A tryptophan on a helix offers a binder a broad aromatic face to lie against and a ring NH that can donate a hydrogen bond. One such residue sits in the site considered here, on a RusA family crossover junction endodeoxyribonuclease from Polycladomyces. Enzymes of this family cut four-way DNA junctions.

The target sequence, which may be one domain of the protein: MNRFTFTVAGRCVPAPRMTYRGKRSPKVLRYMSYRHDVAWAAKAAKVPRFDGPVAVKMDIYLLKYGKEGDIDNMQKIILDALNGIAWSDDRQVAEIHARKHYVTTPQKEQVQVTVTKYTPEKEVATG

The binder is a nanobody, and its starting sequence is: QVQLQESGGGLVQPGGSLRLSCAASGTDLSTRYMGWYRQAPGKERELVASIGPDGSTLYAESVEGRFTISRDNVKNTLYLQMNSLKPEDTAMYYCRDVITNSWGQGTQVTVSS

Predicted starting complex, target first:
Amino acid sequence: MNRFTFTVAGRCVPAPRMTYRGKRSPKVLRYMSYRHDVAWAAKAAKVPRFDGPVAVKMDIYLLKYGKEGDIDNMQKIILDALNGIAWSDDRQVAEIHARKHYVTTPQKEQVQVTVTKYTPEKEVATG
Amino acid sequence: QVQLQESGGGLVQPGGSLRLSCAASGTDLSTRYMGWYRQAPGKERELVASIGPDGSTLYAESVEGRFTISRDNVKNTLYLQMNSLKPEDTAMYYCRDVITNSWGQGTQVTVSS
């Protein structure tokens, strides 16, 4: 009910720097393709639109080769894809946890995403 | 266990049309998130169009208004109708069950000027 996990197959595509003239570049096209994959995986897992704060956990599985991009750019594509699906306002994202894991074959590259209701820290009782 | 078989590719002139088919076995397409992807020589594989179980669709900007994804649940077949074809549409086209990451073998589409 308050916790949803899904997997996106393939190598995570870091968010590129986007310009008006760059919208058709191969880098931007790969980004948009992966973003669609994330959105479909979330819908298939029946991730609801949360009304309140959420926490997002991302386990990113990569082959260790070439330029892989920074973890913050990888988390950005996941968050971009979930905006409008799991939440309506980016300010609802109260906690983000992202971790890289290295795998041995391209077929094992994936991202596991968990979206949960964020429970705010309780106020300290004075009594 | 899921098997996907594309057909319908070929050589076509700019402005022409083709309809790609993807016959599925081992799954019921009416319940799946399905997509068409393409890969041009020397390029990464990219999404062309996708369709969910509720019939909702998404299209790459480059093909919107020209391509139509559809599904025949009786024949268990996914389609891609491609109109107003351009040389930049030349690629190997694949159908895919997005969630299980199951791919067909691909069908070549060549649009020559």
């Amino acid at each position: 009910m308050n916790r949803f996990t899904f997997t996106v197959a393939g190598r995570c595509v870091p968010a590129p720097r986007m310009t008006y003239r760059g919208k058709r570049s191969p880098k931007v096209l790969r980004y948009m393709s992966y973003r669609h994959d994330v959105a479909w995986a979330a819908k298939a897992a029946k991730v609801p639109r949360f009304d309140g704060p959420v926490a997002v956990k991302m386990d990113i599985y990569l082959l260790k080769y070439g330029k892989e991009g920074d973890i913050d750019n990888m988390q950005k594509i996941i968050l971009d894809a979930l905006n409008g699906i799991a939440w309506s306002d980016d300010r609802q994202v109260a906690e983000i946890h992202a971790r890289k894991h290295y795998v041995t074959t391209p077929q094992k590259e994936q991202v596991q995403v968990t979206v949960t209701k964020y429970t705010p820290e309780k106020e300290v009782a004075t009594g | 266990q899921v098997q996907l078989q594309e057909s319908g590719g070929g050589l076509v002139q700019p402005g022409g049309s083709l309809r790609l088919s993807c016959a599925a076995s081992g799954t019921d397409l009416s319940t799946r998130y399905m997509g068409w992807y393409r890969q041009a020589p020397g390029k990464e594989r990219e999404l062309v169009a996708s369709i969910g179980p509720d019939g909702s669709t998404l299209y790459a900007e480059s093909v919107e208004g020209r391509f139509t994804i559809s599904r025949d649940n009786v024949k268990n077949t996914l389609y891609l109708q491609m109109n107003s074809l351009k040389p930049e549409d030349t690629a190997m086209y694949y159908c895919r069950d997005v969630i299980t990451n199951s791919w067909g073998q691909g069908t070549q589409v060549t649009v020559s000027s």

Residues are numbered sequentially along each chain, with no antibody numbering scheme. All structures and outcomes described here are predictions from a model, and none comes from an experiment.

The tryptophan is the target's Trp40, in a helical stretch that also presents Ser33, His36, Asp37, Lys43 and Ala44. Every mutation is in the binder, and each variant is built on and compared with the working design, the best one so far.

## Variant 1: positions 33 and 52

Tyrosine 33 goes to proline in CDR1, and glycine 52 to leucine in CDR2. Tyr33 lies against the target's Trp40, Lys43 and Ala44 and hydrogen-bonds to the Lys43 backbone, while Gly52 only grazes Trp40.

The pair is predicted to be severely damaging, and the model cannot place the binder reliably. Proline removes the aromatic ring and hydroxyl, and leucine adds bulk near Trp40. Either could be responsible.

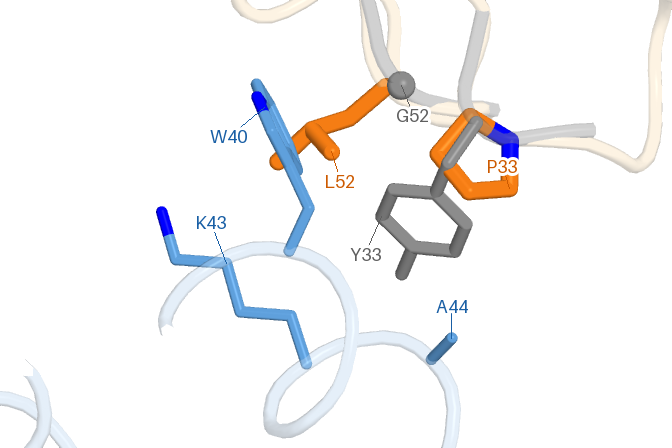
Tyrosine 33 to proline and glycine 52 to leucine, overlaid on the earlier pose near Trp40, Lys43 and Ala44, with old side chains gray, new ones orange and target residues blue. The close-ups each come from a single predicted structure, whose polar contacts are dashed; the discussion ignores those that don't recur across predictions.

## Variant 2: positions 33 and 98

Tyrosine 33 to threonine is combined with valine 98 to leucine. The tyrosine has the contacts just described, and Val98, in CDR3, rests against the target's Asp37.

By the model, this variant is far less likely to bind, and no dependable arrangement of the complex emerges. Threonine keeps a hydroxyl but probably lacks the reach of tyrosine, while leucine may crowd Asp37. The two effects cannot be separated here.

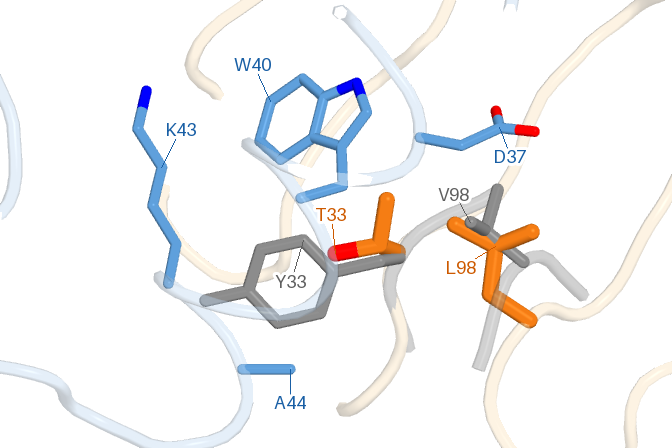
Tyrosine 33 to threonine and valine 98 to leucine, overlaid on the earlier pose with Asp37, Trp40, Lys43 and Ala44.

## Variant 3: position 56

The mutation is serine 56 to phenylalanine, at a CDR2 position that just brushes the target's Trp40.

It is predicted to be highly damaging, leaving the binder's placement uncertain. An aromatic ring might seem a natural partner for tryptophan, but stacking needs both room and a suitable angle, and this position may offer neither.

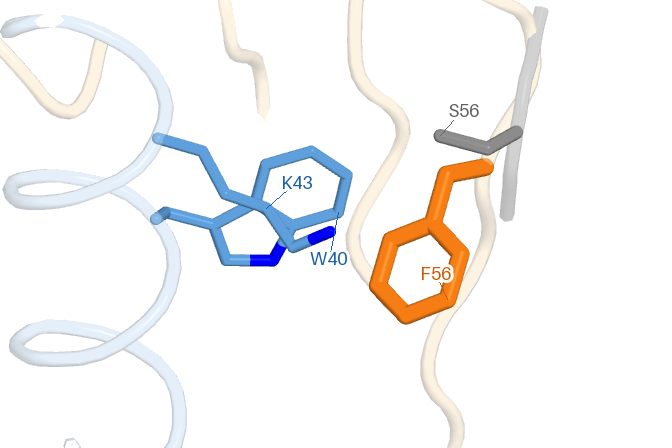
Serine 56 to phenylalanine, shown with Trp40 and Lys43.

## Variant 4: position 52

Glycine 52 to alanine adds a methyl group where the binder makes only glancing contact with the target's Trp40.

The change is predicted to be advantageous, and this variant becomes the working design. Ala52 now packs against Trp40, although the binder's Ser50 loses its hydrogen bond to that residue. The methyl probably fills a small gap beside the ring, and alanine may also steady the loop, since it allows fewer backbone conformations than glycine.

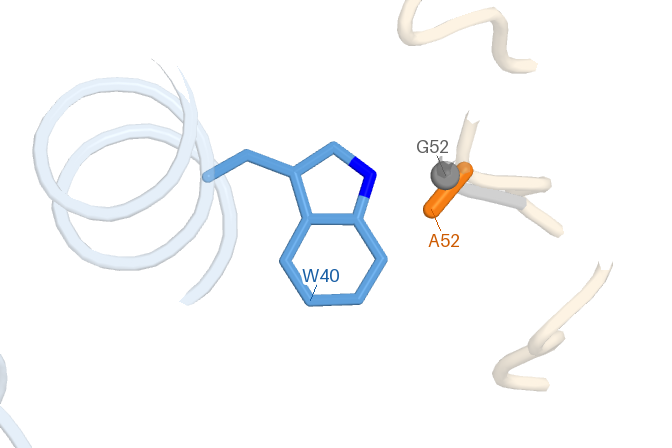
Glycine 52 to alanine, shown with Trp40.

## Variant 5: position 33

Tyrosine 33 to alanine trims away a ring that lies across the target's Trp40, Lys43 and Ala44.

The model finds the variant much less likely to bind and gives it no trustworthy pose. With only one mutation present, the loss belongs to position 33. A methyl group presumably cannot cover the stretch of helix that tyrosine does.

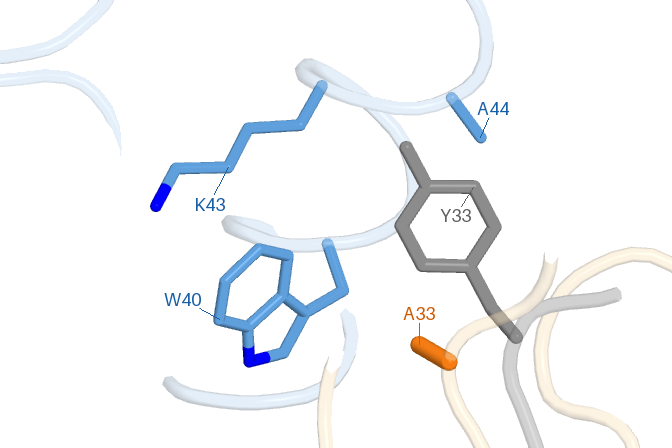
Tyrosine 33 to alanine, shown with Trp40, Lys43 and Ala44.

## Variant 6: positions 58 and 96

Leucine 58 to methionine accompanies arginine 96 to methionine. Leu58, in CDR2, sits against the target's His36, and Arg96, in CDR3, forms a salt bridge with the target's Asp37.

Together they are predicted to be very damaging, with no credible complex. Methionine has no charge to offer Asp37, which makes the lost salt bridge a plausible cause, though the more flexible side chain at 58 may contribute.

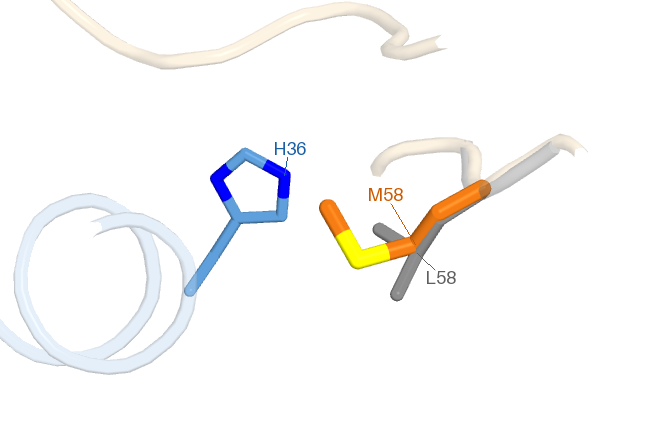
Leucine 58 to methionine, overlaid on the earlier pose beside His36.

## Variant 7: positions 50 and 56

Both mutations fall in CDR2: serine 50 to threonine and serine 56 to glutamate. In the working design, Ser50 touches and hydrogen-bonds to the target's His36, and Ser56 has no consistent partner.

This variant is more likely to bind, by the model, and both mutations are carried forward. Thr50 keeps the His36 contacts and also packs against Trp40, while Glu56 lightly touches Trp40 and Lys43. The binder's framework gives up hydrogen bonds, from Tyr37 to the target's Asp37 and from the Leu47 backbone to the target's Ser33. The gain could come from threonine's extra methyl, from a negative charge near Lys43, or from both.

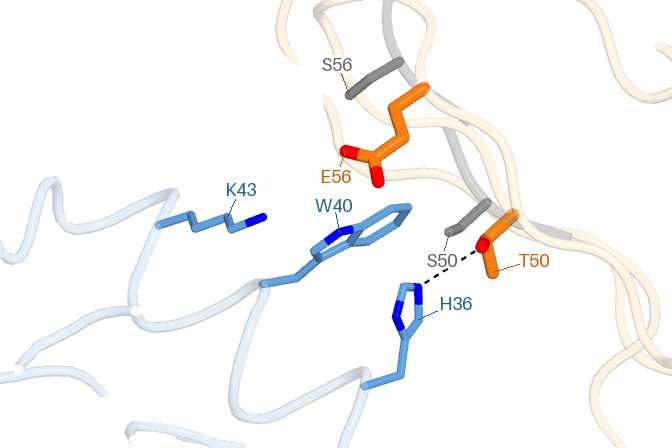
Serine 50 to threonine and serine 56 to glutamate, shown with His36, Trp40 and Lys43.

## Variant 8: positions 33 and 101

Tyrosine 33 to isoleucine is paired with asparagine 101 to leucine. Tyr33 now rests on the target's Trp40 and Ala44, and Asn101, in CDR3, meets Ala9 on a target strand.

The predicted damage is large, and the binder has no well-defined position. Isoleucine is hydrophobic but lacks a flat ring, and leucine resembles asparagine in size but not polarity. The blame could lie with either.

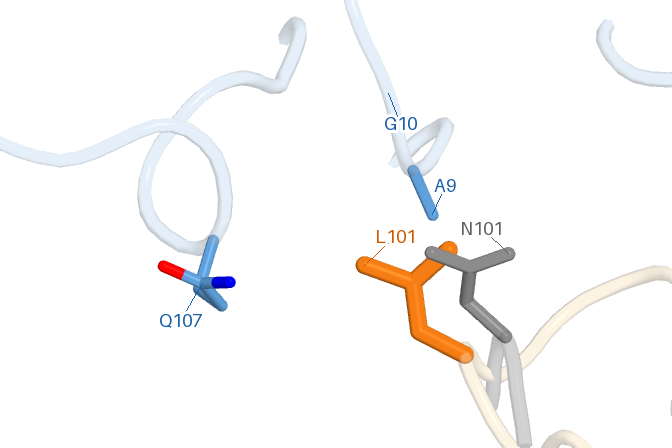
Asparagine 101 to leucine, overlaid on the earlier pose near Ala9, Gly10 and Gln107.

## Variant 9: position 96

Arginine 96 to asparagine replaces the residue that forms the salt bridge with the target's Asp37.

Binding becomes far less likely in the model, which settles on no convincing pose. Asparagine is polar, but it is short and neutral. Like the methionine tried earlier, it cannot pair with the carboxylate as arginine does, suggesting that this position needs a positive charge with long reach.

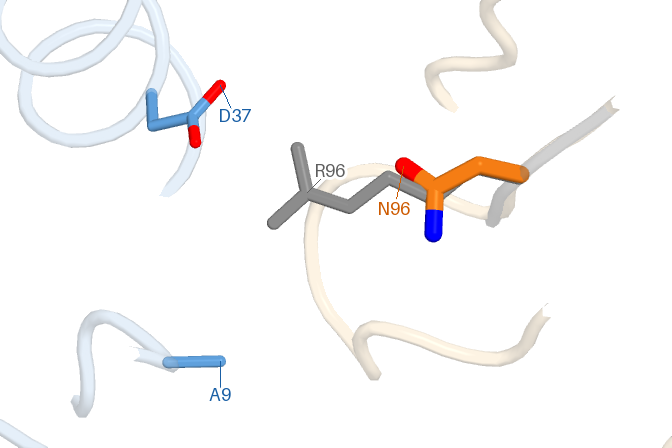
Arginine 96 to asparagine, overlaid on the earlier pose with Ala9 and Asp37.

## Variant 10: positions 50 and 52

Here the mutations are threonine 50 to glutamate and alanine 52 to tryptophan. Both original residues lie against the target's Trp40, and Thr50 also touches and hydrogen-bonds to His36.

The combination is predicted to be strongly damaging, and the complex cannot be modelled with confidence. Glutamate could bury a charge close to the target's Asp37, and tryptophan may overfill a space that suits a methyl group. Neither is tested alone.

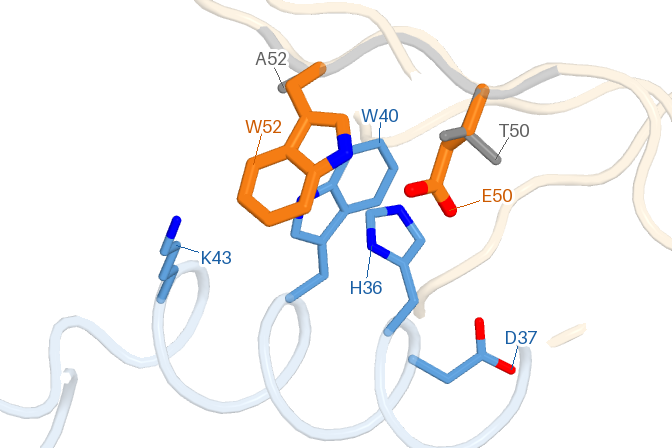
Threonine 50 to glutamate and alanine 52 to tryptophan, overlaid on the earlier pose with His36, Asp37, Trp40 and Lys43.

## Variant 11: position 99

Isoleucine 99 to tryptophan enlarges a CDR3 side chain that nestles against the target's Ala41 and Ala44.

By the model, the variant is much less likely to bind, and its docking is unresolved. The alanines form a shallow nonpolar patch on the helix, and a rigid double ring probably cannot fit there without displacing the loop.

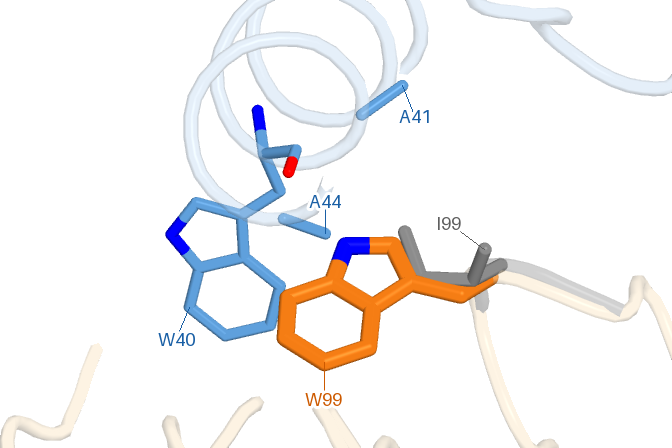
Isoleucine 99 to tryptophan, overlaid on the earlier pose with Trp40, Ala41 and Ala44.

## Variant 12: positions 32 and 34

In CDR1, arginine 32 goes to leucine and methionine 34 to isoleucine. Arg32 has no lasting contact with the target, and Met34 only skims its Trp40.

The pair is predicted to be advantageous and joins the working design. Leu32 still has no regular partner and Ile34 still only skims Trp40, so the contacts do not explain the gain. The two flank the binder's Tyr33 and might help position it, but that is conjecture.

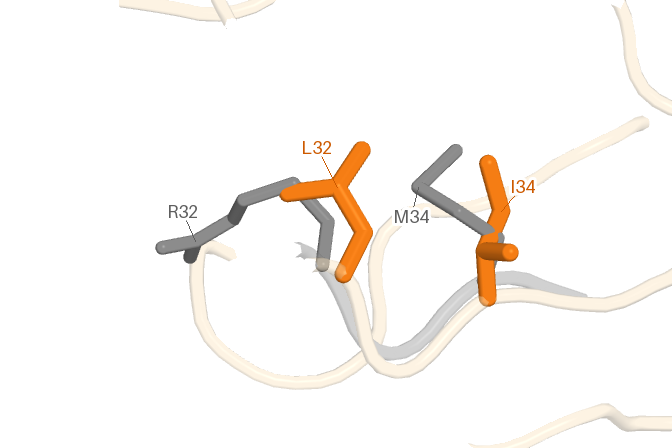
Arginine 32 to leucine and methionine 34 to isoleucine, with no target residue near enough to be drawn.

## Variant 13: position 99

Isoleucine 99 to alanine shortens the side chain that covers the target's Ala41 and Ala44.

This is predicted to be severely damaging, and no reliable pose remains. Alanine probably falls short of the patch. Since tryptophan also fares badly, the position appears to need a nonpolar group of intermediate size.

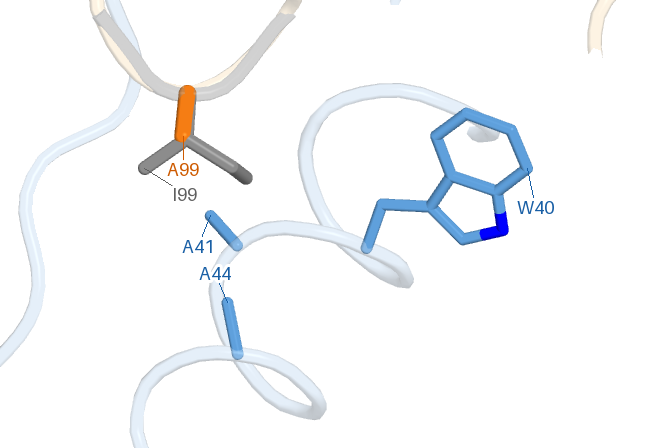
Isoleucine 99 to alanine, overlaid on the earlier pose with Trp40, Ala41 and Ala44.

## Variant 14: position 33

Tyrosine 33 to proline returns, this time alone, replacing the ring that rests on the target's Trp40 and Ala44.

The variant is far less likely to bind, according to the model, which cannot orient it with any certainty. Proline probably forfeits the aromatic packing and may distort the backbone too. It could therefore account for the result of variant 1, leaving the effect of leucine at 52 unknown.

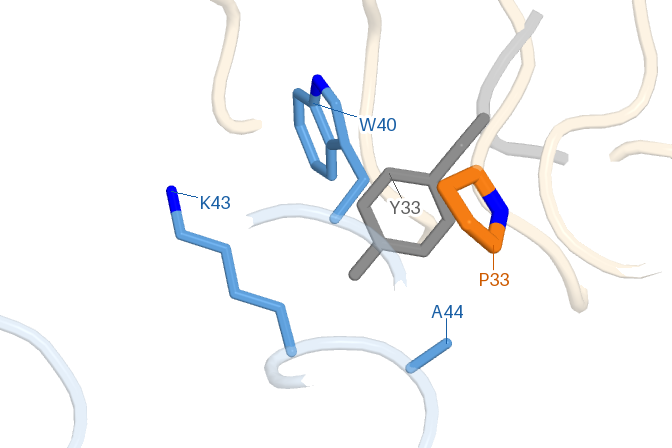
Tyrosine 33 to proline, shown with Trp40, Lys43 and Ala44.

## Variant 15: positions 33 and 98

Tyrosine 33 to phenylalanine comes with valine 98 to lysine. Tyr33 contacts the target's Trp40 and Ala44, and Val98 now touches both Asp37 and Trp40.

Heavy damage is predicted, with no clear binding arrangement. Lysine could in principle pair with Asp37, but it may be too long for the space and lies close to the binder's positively charged Arg96. Phenylalanine lacks only the hydroxyl of tyrosine, and this pair cannot tell us whether that group matters.

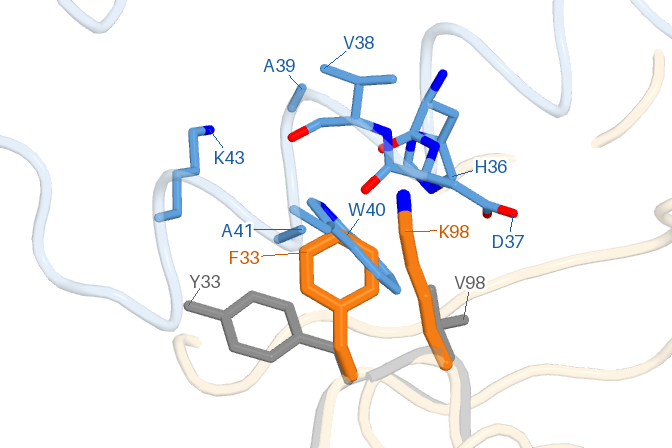
Tyrosine 33 to phenylalanine and valine 98 to lysine, overlaid on the earlier pose beside target residues including Asp37, Trp40 and Lys43.

## Variant 16: position 98

Valine 98 to leucine adds one carbon to the side chain lying against the target's Asp37 and Trp40.

Even this modest change is predicted to be highly damaging, and the model loses confidence in the pose. Leucine is longer and branches farther from the backbone, so the space probably suits only a compact residue. That reading also fits the lysine variant.

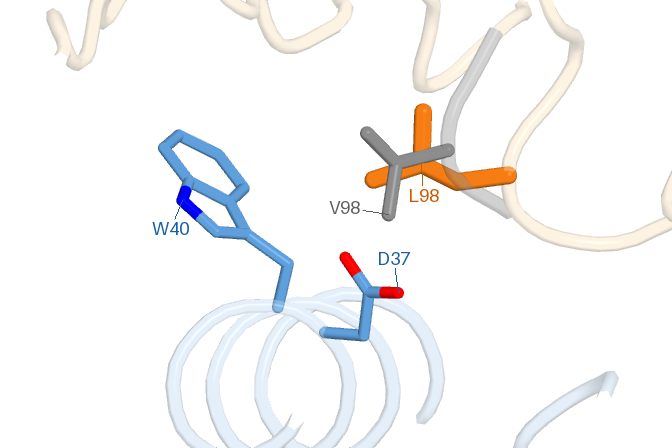
Valine 98 to leucine, shown with Asp37 and Trp40.

## Variant 17: position 101

Asparagine 101 to glutamate lengthens and charges the residue that meets the target's Ala9.

The model makes binding much less likely and yields no believable complex. Ala9 has no charge to balance a carboxylate, which may be costly to shield from water there. Leucine also appeared in a damaging variant, so the small neutral amide may matter, perhaps for the shape of CDR3.

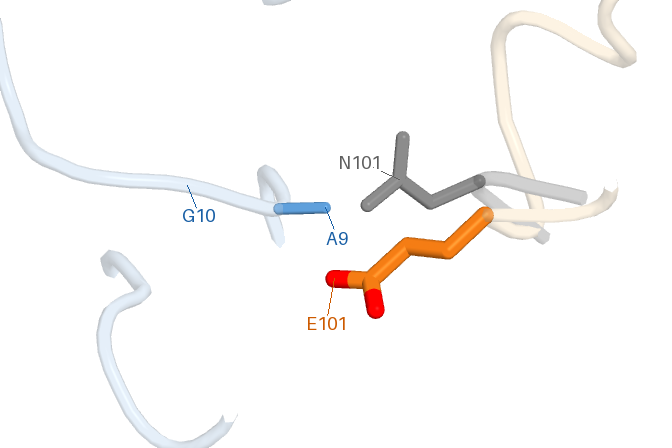
Asparagine 101 to glutamate, overlaid on the earlier pose near Ala9 and Gly10.

## Variant 18: position 51

Isoleucine 51 to leucine alters the branching of a CDR2 residue in marginal contact with the target's Trp40.

The mutation is predicted to be tolerated, with about the same outcome as the working design, which keeps its isoleucine. Leu51 makes the same faint contact. Shape probably matters less here because the side chain contributes little to the interface.

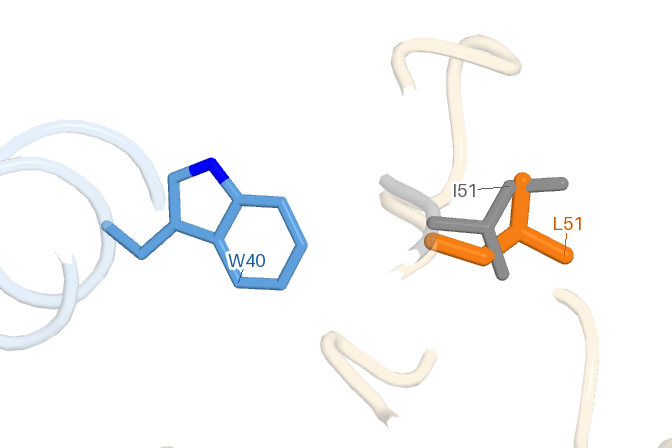
Isoleucine 51 to leucine, shown with Trp40.

## What the target asks of a binder

The best design is variant 12, which carries Leu32, Ile34, Thr50, Ala52 and Glu56. By the model it is far more likely to bind than the starting nanobody, though its interface is predicted with only moderate confidence.

Its sequence is: QVQLQESGGGLVQPGGSLRLSCAASGTDLSTLYIGWYRQAPGKERELVATIAPDGETLYAESVEGRFTISRDNVKNTLYLQMNSLKPEDTAMYYCRDVITNSWGQGTQVTVSS

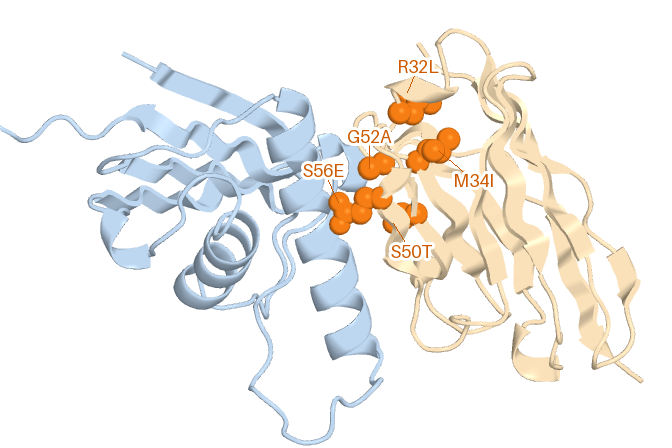
The final complex, with the target pale blue, the binder pale orange and side chains that differ from the start as orange spheres.

The predictions favor surrounding the target's Trp40 with closely fitted side chains: tyrosine at binder position 33, threonine at 50, alanine at 52 and valine at 98. They also favor a medium-sized nonpolar residue at 99, over the target's Ala41 and Ala44, and asparagine at 101, beside its Ala9. The target's His36 takes a hydrogen bond from Thr50 and packs against Leu58, and the binder's Leu47 rests on the target's Ser33.

The modelled interface also pairs opposite charges. The best supported pairing is the binder's Arg96 with the target's Asp37. In the final complex the binder's Glu56, Glu44 and Glu61 form salt bridges with the target's Lys43, Arg30 and Arg24, respectively, although Glu56 is never tested alone and the other two are never varied.

The predictions argue against removing the ring at 33 or the arginine at 96, lengthening 98, making 99 much larger or smaller, and placing phenylalanine at 56 or glutamate at 101. Around Trp40 they favor small additions, on the scale of a methyl group, over bulky ones.